Client: The target is the Lipid/polyisoprenoid-binding YceI-like domain-containing protein from Bacillales. What are the two sequences?

Consultant: Both are numbered sequentially from the first residue shown.

Target: MTSFKLDKVHSGVGFQVKHMMVSKAKGEFKDFDVEIEGDLNHLEGLRVNVKIDTSSIDTNNEDRDAHLRSPDFFDADSFPAIKIQSESIKKLSDEEYEMTANVTIKDVTKKEKFFIEYNGTSKNPMDGSTVTGFDVEGKINREQYGLTWNAALETGGVLVGKDVKLLANFEFIVE

Starting nanobody, the binder: EVQLVESGGGVVQPGGSLRLSCVASRIDVSKNWMAWYRQTPGNQRDWLATIFQGDYTAYADSVKGRFTVSRDNAKNTVYLQMNSLRPEDTALYYCRDWDHGYWGQGTLVTVSS

This is the structural model for those sequences.
Amino acid sequence: MTSFKLDKVHSGVGFQVKHMMVSKAKGEFKDFDVEIEGDLNHLEGLRVNVKIDTSSIDTNNEDRDAHLRSPDFFDADSFPAIKIQSESIKKLSDEEYEMTANVTIKDVTKKEKFFIEYNGTSKNPMDGSTVTGFDVEGKINREQYGLTWNAALETGGVLVGKDVKLLANFEFIVE
Amino acid sequence: EVQLVESGGGVVQPGGSLRLSCVASRIDVSKNWMAWYRQTPGNQRDWLATIFQGDYTAYADSVKGRFTVSRDNAKNTVYLQMNSLRPEDTALYYCRDWDHGYWGQGTLVTVSS
């Protein structure tokens, strides 16, 4: 069994969504935790749990972030976390895996697929620790979770796409 | 204070069945991920099953098809139905509030002839 300790400094959870169908709006969640159980020698056997603090959303726009935290969207006071638990991991190639996971946003749970690139291991030159990294990509239809901000758009606001591209990277200290 | 109280453990013969209960207080089991784990002496706690919001469930391969997690929201209680028990299922069984990380005290299950 490999022990995985998340390195939040070298990890990130980002997202993109189409804005007006011609550009992309980007954001991130600043606070999250990832637990991995299993062995680096058998990645398909890993069990992955992710908890993302919804109140940590940051799109570099204070008014938008407050709206996204409000009951009109995430309702972060009532639903403080996006929760993800892996169900299965399938090897696609030497460094590429597909994870099927149960994702809960607010009070809705759906199965989603994530593409994972395994970046191997290396030694941290500063302290000699062994580290490993993953890049993760996914696509979620936010409306299936009841995440609709279009109530303001029905009166002439900005149209934002329903598909959210998730882009994350995680680094772990392994023991 | 949040409390999770497991019950229903005991001694059972191989092939037998038990139903474990986890009664929660000061949390709402319908709004949290609730999970079952087990622990044998000298080992880490092993995840067995999770019941998600929306009543979706997931199981470890070692128990899939034999164990069923469910809940009764009116009683604020989570259950683990364990069928076709084997000697290797002997362990201390824990209920966990996954969202907040709270653990129960555990209930002992012994499967022996």

The structures and effects discussed here are all computed, from predicted complexes judged at the binding interface, and none has been measured in a laboratory.

Client: First candidate: threonine 50 to isoleucine in the binder. Pick the right word for the variant's binding: stronger or weaker?

Consultant: Weaker, by prediction, so the parent sequence stays as it is. Thr50 sits in CDR2, where its side chain hydrogen-bonds to target Gln85. The model gives no reliable placement for Ile50, so its new contacts can't be described. A likely reason for the decline is that isoleucine's side chain is purely hydrocarbon and cannot replace that hydrogen bond.

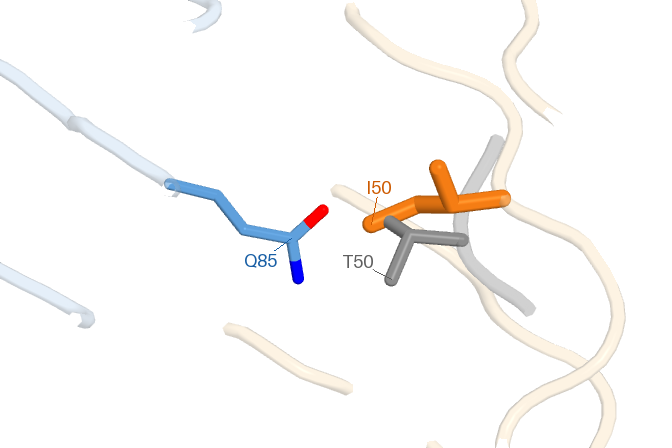
Close-up of threonine 50 to isoleucine, old side chain gray and new one orange, with target Gln85 in blue. Each close-up shows one of several predicted models, with close polar atoms joined by dashes; some don't hold up in repeat predictions, and the text doesn't count them.

Client: Next, phenylalanine 52 to isoleucine. Is it true that this would leave binding to the target unaffected?

Consultant: No, binding is predicted to drop, and by a large margin. The parent sequence keeps Phe52. This CDR2 residue packs against target Gln85, Asn102 and Thr109. Isoleucine is also hydrophobic, but it is smaller and has no aromatic ring, which probably matters here. Its own position is not predicted with confidence.

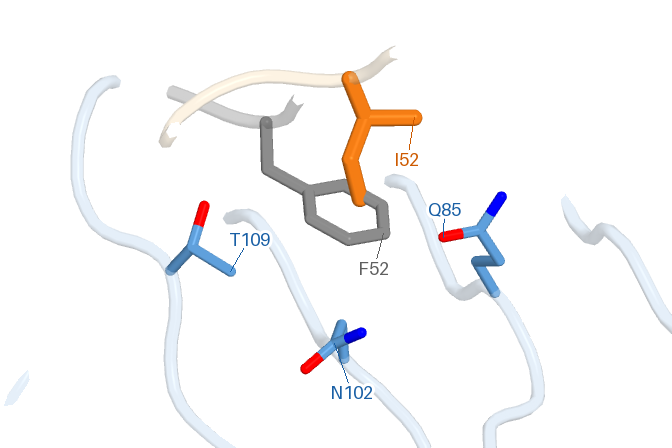
Close-up of phenylalanine 52 to isoleucine, with target Gln85, Asn102 and Thr109.

Client: At the same position, phenylalanine 52 to tyrosine. Should I expect this mutation to boost binding?

Consultant: Yes, a boost is predicted, and Tyr52 joins the parent sequence. The ring still packs on target Gln85, Asn102 and Thr109, and the side chain now also hydrogen-bonds to Gln85 and Asn102. Tyrosine is essentially phenylalanine plus a hydroxyl, so the likely gain is polar contact at no cost in packing.

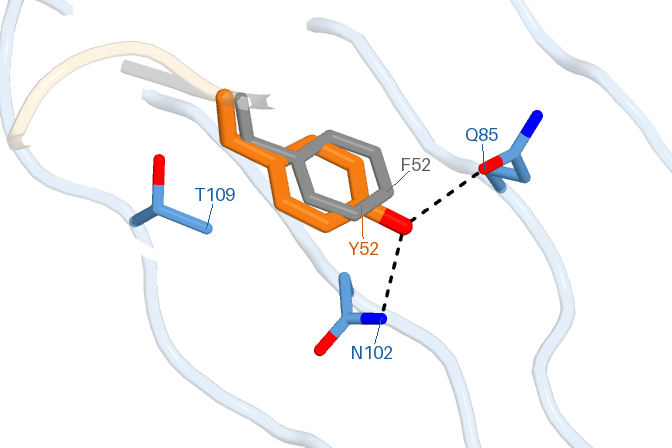
Close-up of phenylalanine 52 to tyrosine, with target Gln85, Asn102 and Thr109.

Client: Now CDR3: glycine 101 to histidine. Should it go into the affinity-maturation round?

Consultant: No; on the predictions it seems to undermine binding badly, so Gly101 stays. Gly101 makes no steady contact with the target, which means no lost interaction accounts for the result. Histidine is much bulkier, but its placement is uncertain, and the contacts leave the cause open.

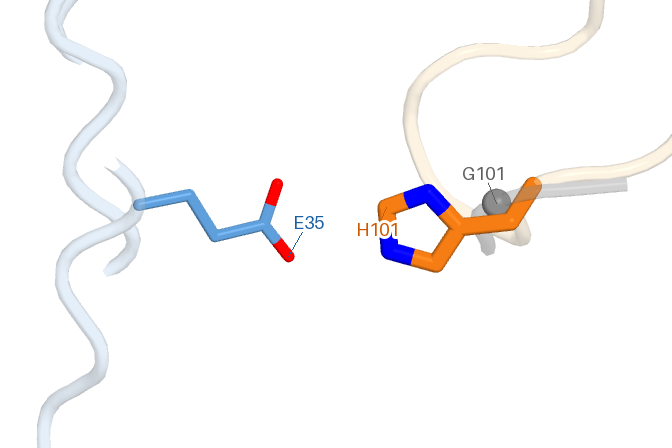
Close-up of glycine 101 to histidine, with target Glu35.

Client: Back in CDR2, glutamine 53 to tyrosine. Does this variant bind the target more tightly than the parent sequence?

Consultant: No; binding is predicted to be weaker, and Gln53 is retained. The Gln53 side chain hydrogen-bonds to target Lys83 and to the backbone of Lys106, and packs on Thr104. Tyr53 gives these up and packs on Phe79 and Asp107 instead. The residue's backbone hydrogen bond to Thr109 survives, and binder Lys64 gains a salt bridge with target Glu87. A large ring appears to be a poor exchange for a compact polar side chain at this spot.

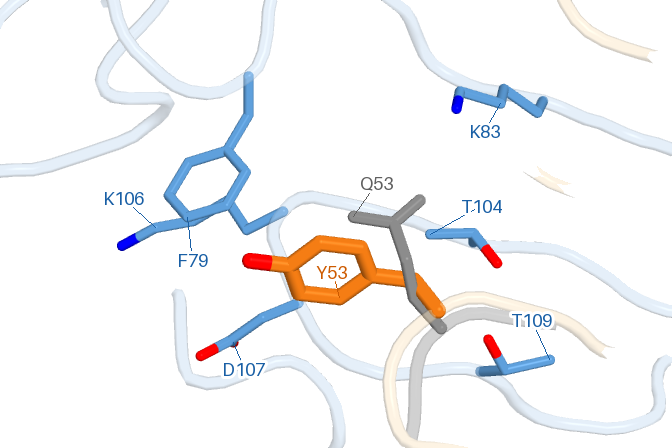
Close-up of glutamine 53 to tyrosine, with target Phe79, Lys83, Thr104, Lys106, Asp107 and Thr109.

Client: A double mutation: glycine 54 to histidine with glycine 101 to histidine. Stronger or weaker?

Consultant: Weaker, according to the model, so neither change is kept. In CDR2, Gly54 only grazes target Asp107, whereas His54 packs on it and hydrogen-bonds to it. In CDR3, His101 does little more than brush Glu35. Framework residue Gln44 gains contacts with target Met1, Thr2 and Gly38, while Gln53 loses its side-chain contacts with Lys83, Thr104 and Lys106. With gains and losses on both sides, the contacts don't settle why the pair falls short.

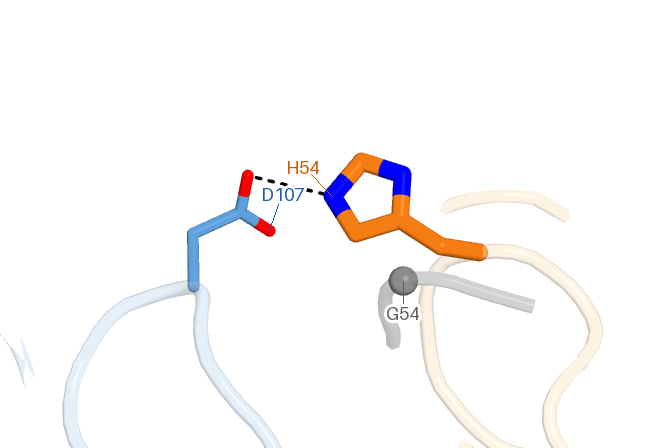
Close-up of glycine 54 to histidine, from the variant that also carries glycine 101 to histidine, with target Asp107.

Client: Three CDR2 mutations at once: threonine 50 to alanine, tyrosine 52 to phenylalanine and tyrosine 56 to lysine. Is it true that binding would be unaffected?

Consultant: No, a large drop is predicted, and the parent sequence is unchanged. Thr50 and Tyr52 both hydrogen-bond to target Gln85, and Tyr52 also bonds to Asn102. Tyr56 packs on Asn102 and Thr109 and hydrogen-bonds to Lys111. None of the replacements has a trustworthy predicted position. Alanine and phenylalanine lack the hydroxyls, and lysine would bring positive charge near Lys111, so each could contribute. The starting sequence already had Phe52, so that change alone probably isn't the whole story.

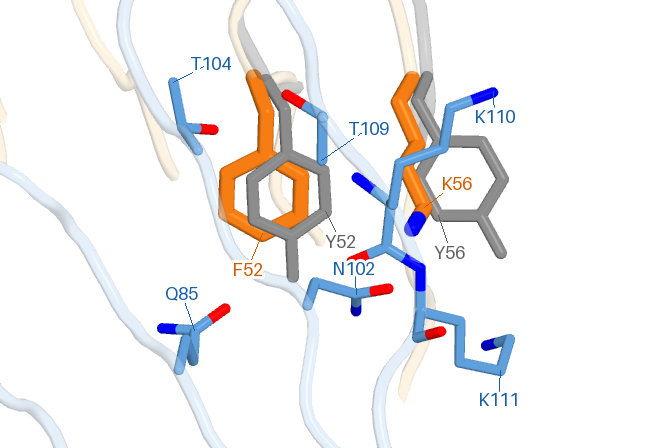
Close-up of tyrosine 52 to phenylalanine and tyrosine 56 to lysine, laid onto the earlier design's pose, with target residues including Gln85, Asn102, Thr109 and Lys111.

Client: Glutamine 53 to arginine together with tyrosine 56 to methionine. Should I expect a boost?

Consultant: No, expect a steep decline, on the predictions; Gln53 and Tyr56 remain. The whole binder shifts on the target. Arg53 forms a salt bridge with target Glu35, and Met56 makes only slight contact with Ser3, Phe4 and Glu35. Meanwhile Trp98 loses its hydrogen bond to Asn49, and Asp99 no longer packs on Lys83. One plausible factor is that arginine's positive charge suits the original site poorly, with Lys83 and Lys106 close by. The two mutations can't be separated here.

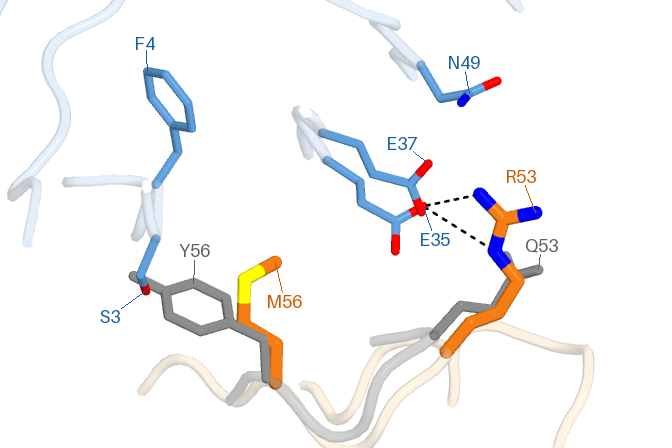
Close-up of glutamine 53 to arginine and tyrosine 56 to methionine, the old binder laid onto the new pose, with target Ser3, Phe4, Glu35, Glu37 and Asn49.

Client: Glycine 54 to histidine, alanine 58 to glycine and glycine 101 to histidine, all together. Should this go into the affinity-maturation round?

Consultant: Yes; it seems to boost binding greatly, by prediction, and all three changes enter the parent sequence. His54 again packs on and hydrogen-bonds to target Asp107, and His101 has no steady contact. Framework Trp47 now packs on and hydrogen-bonds to Gln85, and Gln44 packs on Met1. Gln53 loses its hydrogen bonds to Lys83, Lys106 and Thr109. The earlier pair of histidines lacked only alanine 58 to glycine, so that change makes the difference in this setting. Position 58 itself barely touches the target; perhaps the smaller glycine helps its surroundings settle.

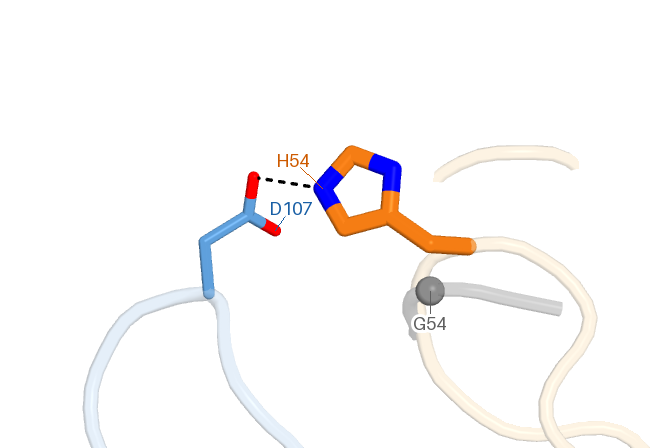
Close-up of glycine 54 to histidine, from the variant that also carries alanine 58 to glycine and glycine 101 to histidine, with target Asp107.

Client: Tyrosine 52 to leucine. Does the variant bind more tightly than the parent sequence?

Consultant: No; binding is predicted to be much weaker, so Tyr52 stays. It hydrogen-bonds to target Gln85 and Asn102 and packs on Asn102 and Thr109. Leucine offers neither a ring nor a hydroxyl, which likely explains the fall, as isoleucine's failure here also suggests. The model does not place Leu52 reliably.

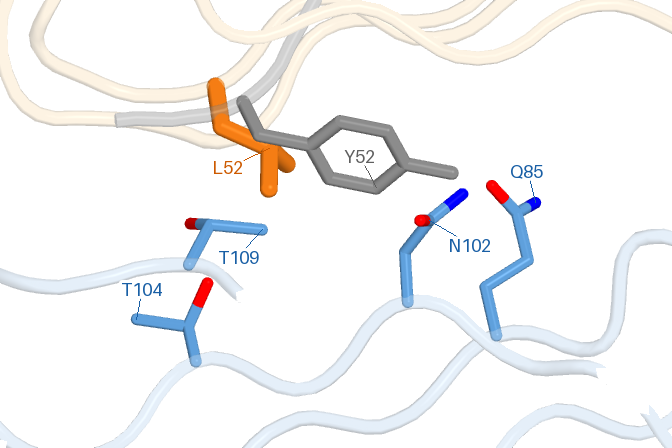
Close-up of tyrosine 52 to leucine, laid onto the earlier design's pose, with target Gln85, Asn102, Thr104 and Thr109.

Client: Two CDR3 mutations: arginine 96 to aspartate and aspartate 99 to asparagine. Stronger or weaker?

Consultant: Far weaker, the predictions say, and both original residues are kept. Arg96 forms a salt bridge with target Glu35. Asp99 forms one with Lys83, packs on it, and makes a backbone hydrogen bond to Lys51. Asp96 would set negative charge near negative Glu35, and Asn99 would lose the charge that pairs with Lys83. That is a reasonable explanation for the pair, but neither new side chain is placed with confidence, and the shares can't be divided.

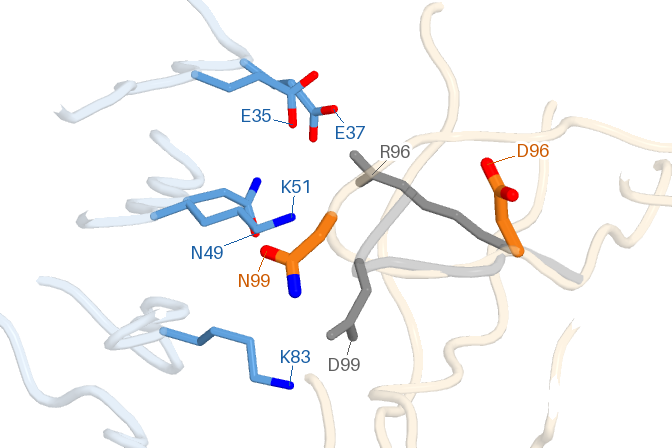
Close-up of arginine 96 to aspartate and aspartate 99 to asparagine, laid onto the earlier design's pose, with target Glu35, Glu37, Asn49, Lys51 and Lys83.

Client: Histidine 54 back to glycine. Is it true that this leaves binding unaffected?

Consultant: Yes, essentially unaffected, by prediction; the parent sequence keeps His54. Gly54 loses the packing and hydrogen bond to target Asp107. In return, Gln53 regains hydrogen bonds to Lys83 and Thr109, and Tyr56 packs on Asn102. These changes may roughly offset each other. His54's contact with Asp107 therefore looks dispensable in this background.

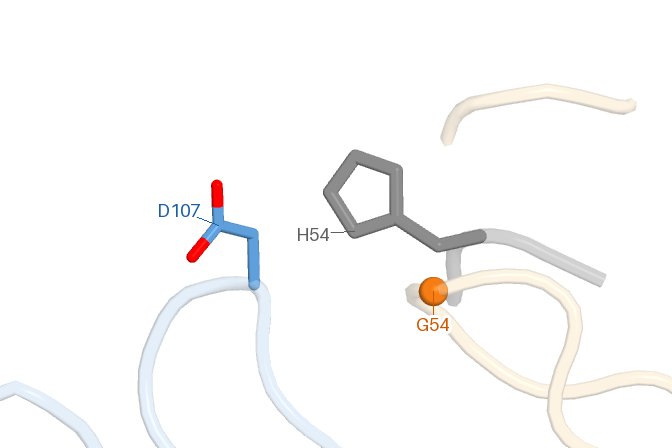
Close-up of histidine 54 to glycine, with target Asp107.

Client: Arginine 96 to alanine and aspartate 99 to alanine. Should I expect this pair to boost binding?

Consultant: No, expect a large predicted decline; the parent sequence stands. Alanine has no charge, so it can support neither the salt bridge from position 96 to target Glu35 nor the one from position 99 to Lys83. Losing both is a likely cause, though the pair doesn't show which matters more, and the alanines' placement is unclear.

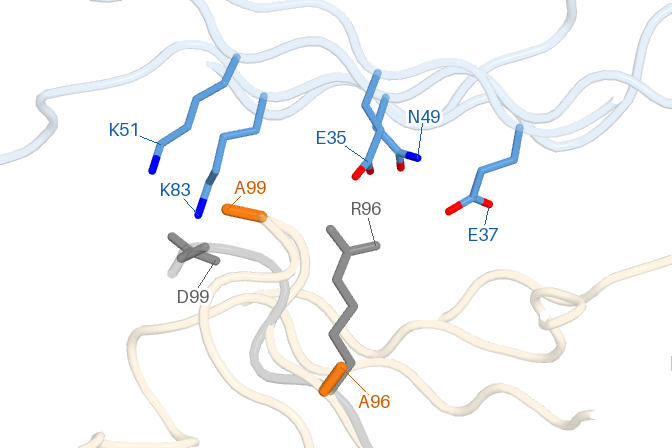
Close-up of arginine 96 to alanine and aspartate 99 to alanine, laid onto the earlier design's pose, with target Glu35, Glu37, Asn49, Lys51 and Lys83.

Client: Glutamine 53 to threonine with arginine 96 to lysine. Should this go into the affinity-maturation round?

Consultant: Yes; it seems to boost binding, on the predictions, and both mutations join the parent sequence. Gln53 was packing on target Thr104 and Asp107. Thr53 packs on Asp107 and hydrogen-bonds to the Thr109 side chain and to the backbones of Asp107 and Thr109. Lys96 keeps the positive charge but only skims Glu35, without arginine's salt bridge. The contacts suggest that the small, polar threonine helps, though the two changes were not tested apart.

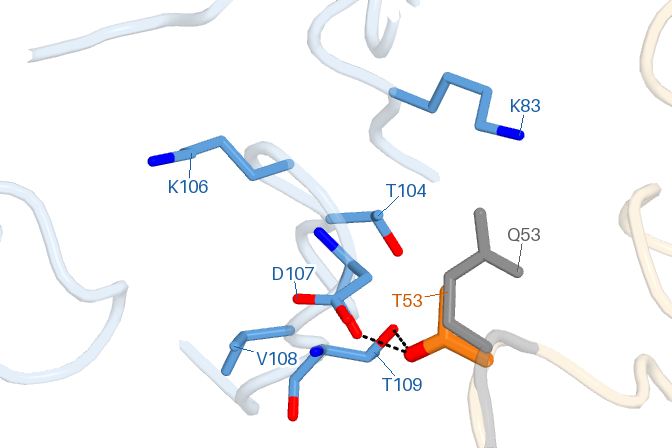
Close-up of glutamine 53 to threonine, from the variant that also carries arginine 96 to lysine, with target Lys83, Thr104, Lys106, Asp107, Val108 and Thr109.

Client: Tyrosine 52 to arginine, threonine 53 to methionine and tryptophan 98 to phenylalanine. Does this variant bind more tightly than the parent sequence?

Consultant: No; binding is predicted to be far weaker, and all three mutations are dropped. Tyr52 and Thr53 supply the CDR2 contacts already described, and Trp98 in CDR3 packs on target Asn49 and Lys83 and hydrogen-bonds to Asn49. Arginine loses the aromatic ring, while methionine and phenylalanine lack side-chain groups suited to replacing the lost hydrogen bonds. Any of these could hurt; the combination doesn't say which dominates, and no replacement is confidently positioned.

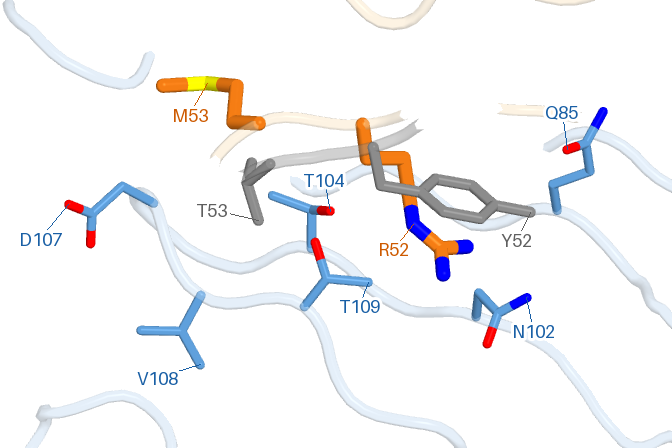
Close-up of tyrosine 52 to arginine and threonine 53 to methionine, laid onto the earlier design's pose, with target Gln85, Asn102, Thr104, Asp107, Val108 and Thr109.

Client: Which sequence is the overall best?

Consultant: The one with Tyr52, Thr53, His54, Gly58, Lys96 and His101, predicted to bind far better than the starting nanobody.

Best design: EVQLVESGGGVVQPGGSLRLSCVASRIDVSKNWMAWYRQTPGNQRDWLATIYTHDYTGYADSVKGRFTVSRDNAKNTVYLQMNSLRPEDTALYYCKDWDHHYWGQGTLVTVSS

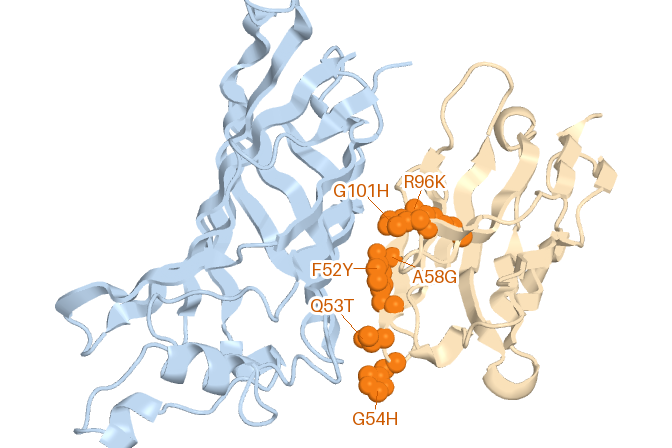
The whole final complex, target pale blue and binder pale orange, with side chains that differ from the start shown as orange spheres.

Client: So what does this target want from a binder?

Consultant: The predictions favor a CDR2 that is polar and aromatic in the right places. Position 50 wants a small hydroxyl side chain, threonine, for target Gln85. Position 52 wants an aromatic ring, best with a hydroxyl, facing Gln85, Asn102 and Thr109; avoid isoleucine and leucine. Position 53 favors a compact polar residue near Asp107 and Thr109 over bulky tyrosine; arginine and methionine also fared badly, but only in combinations. Tyr56 looks worth keeping, with the same caveat.

Position 54 tolerates glycine or histidine. Glycine at 58 helps alongside the histidines at 54 and 101, but is untested alone. Histidine 101 depends on context, since by itself it did badly in an earlier parent sequence.

In CDR3, keep Asp99 opposite Lys83 and a positive residue at 96 near Glu35; removing both charges together is predicted to be costly. Trp98, against Asn49 and Lys83, and Trp33 in CDR1, against Lys83, Ile84, Gln85 and Thr104, also carry the modelled interface. Trp33 was never varied, and Trp98 only in a combination, so the case for them rests mainly on their contacts.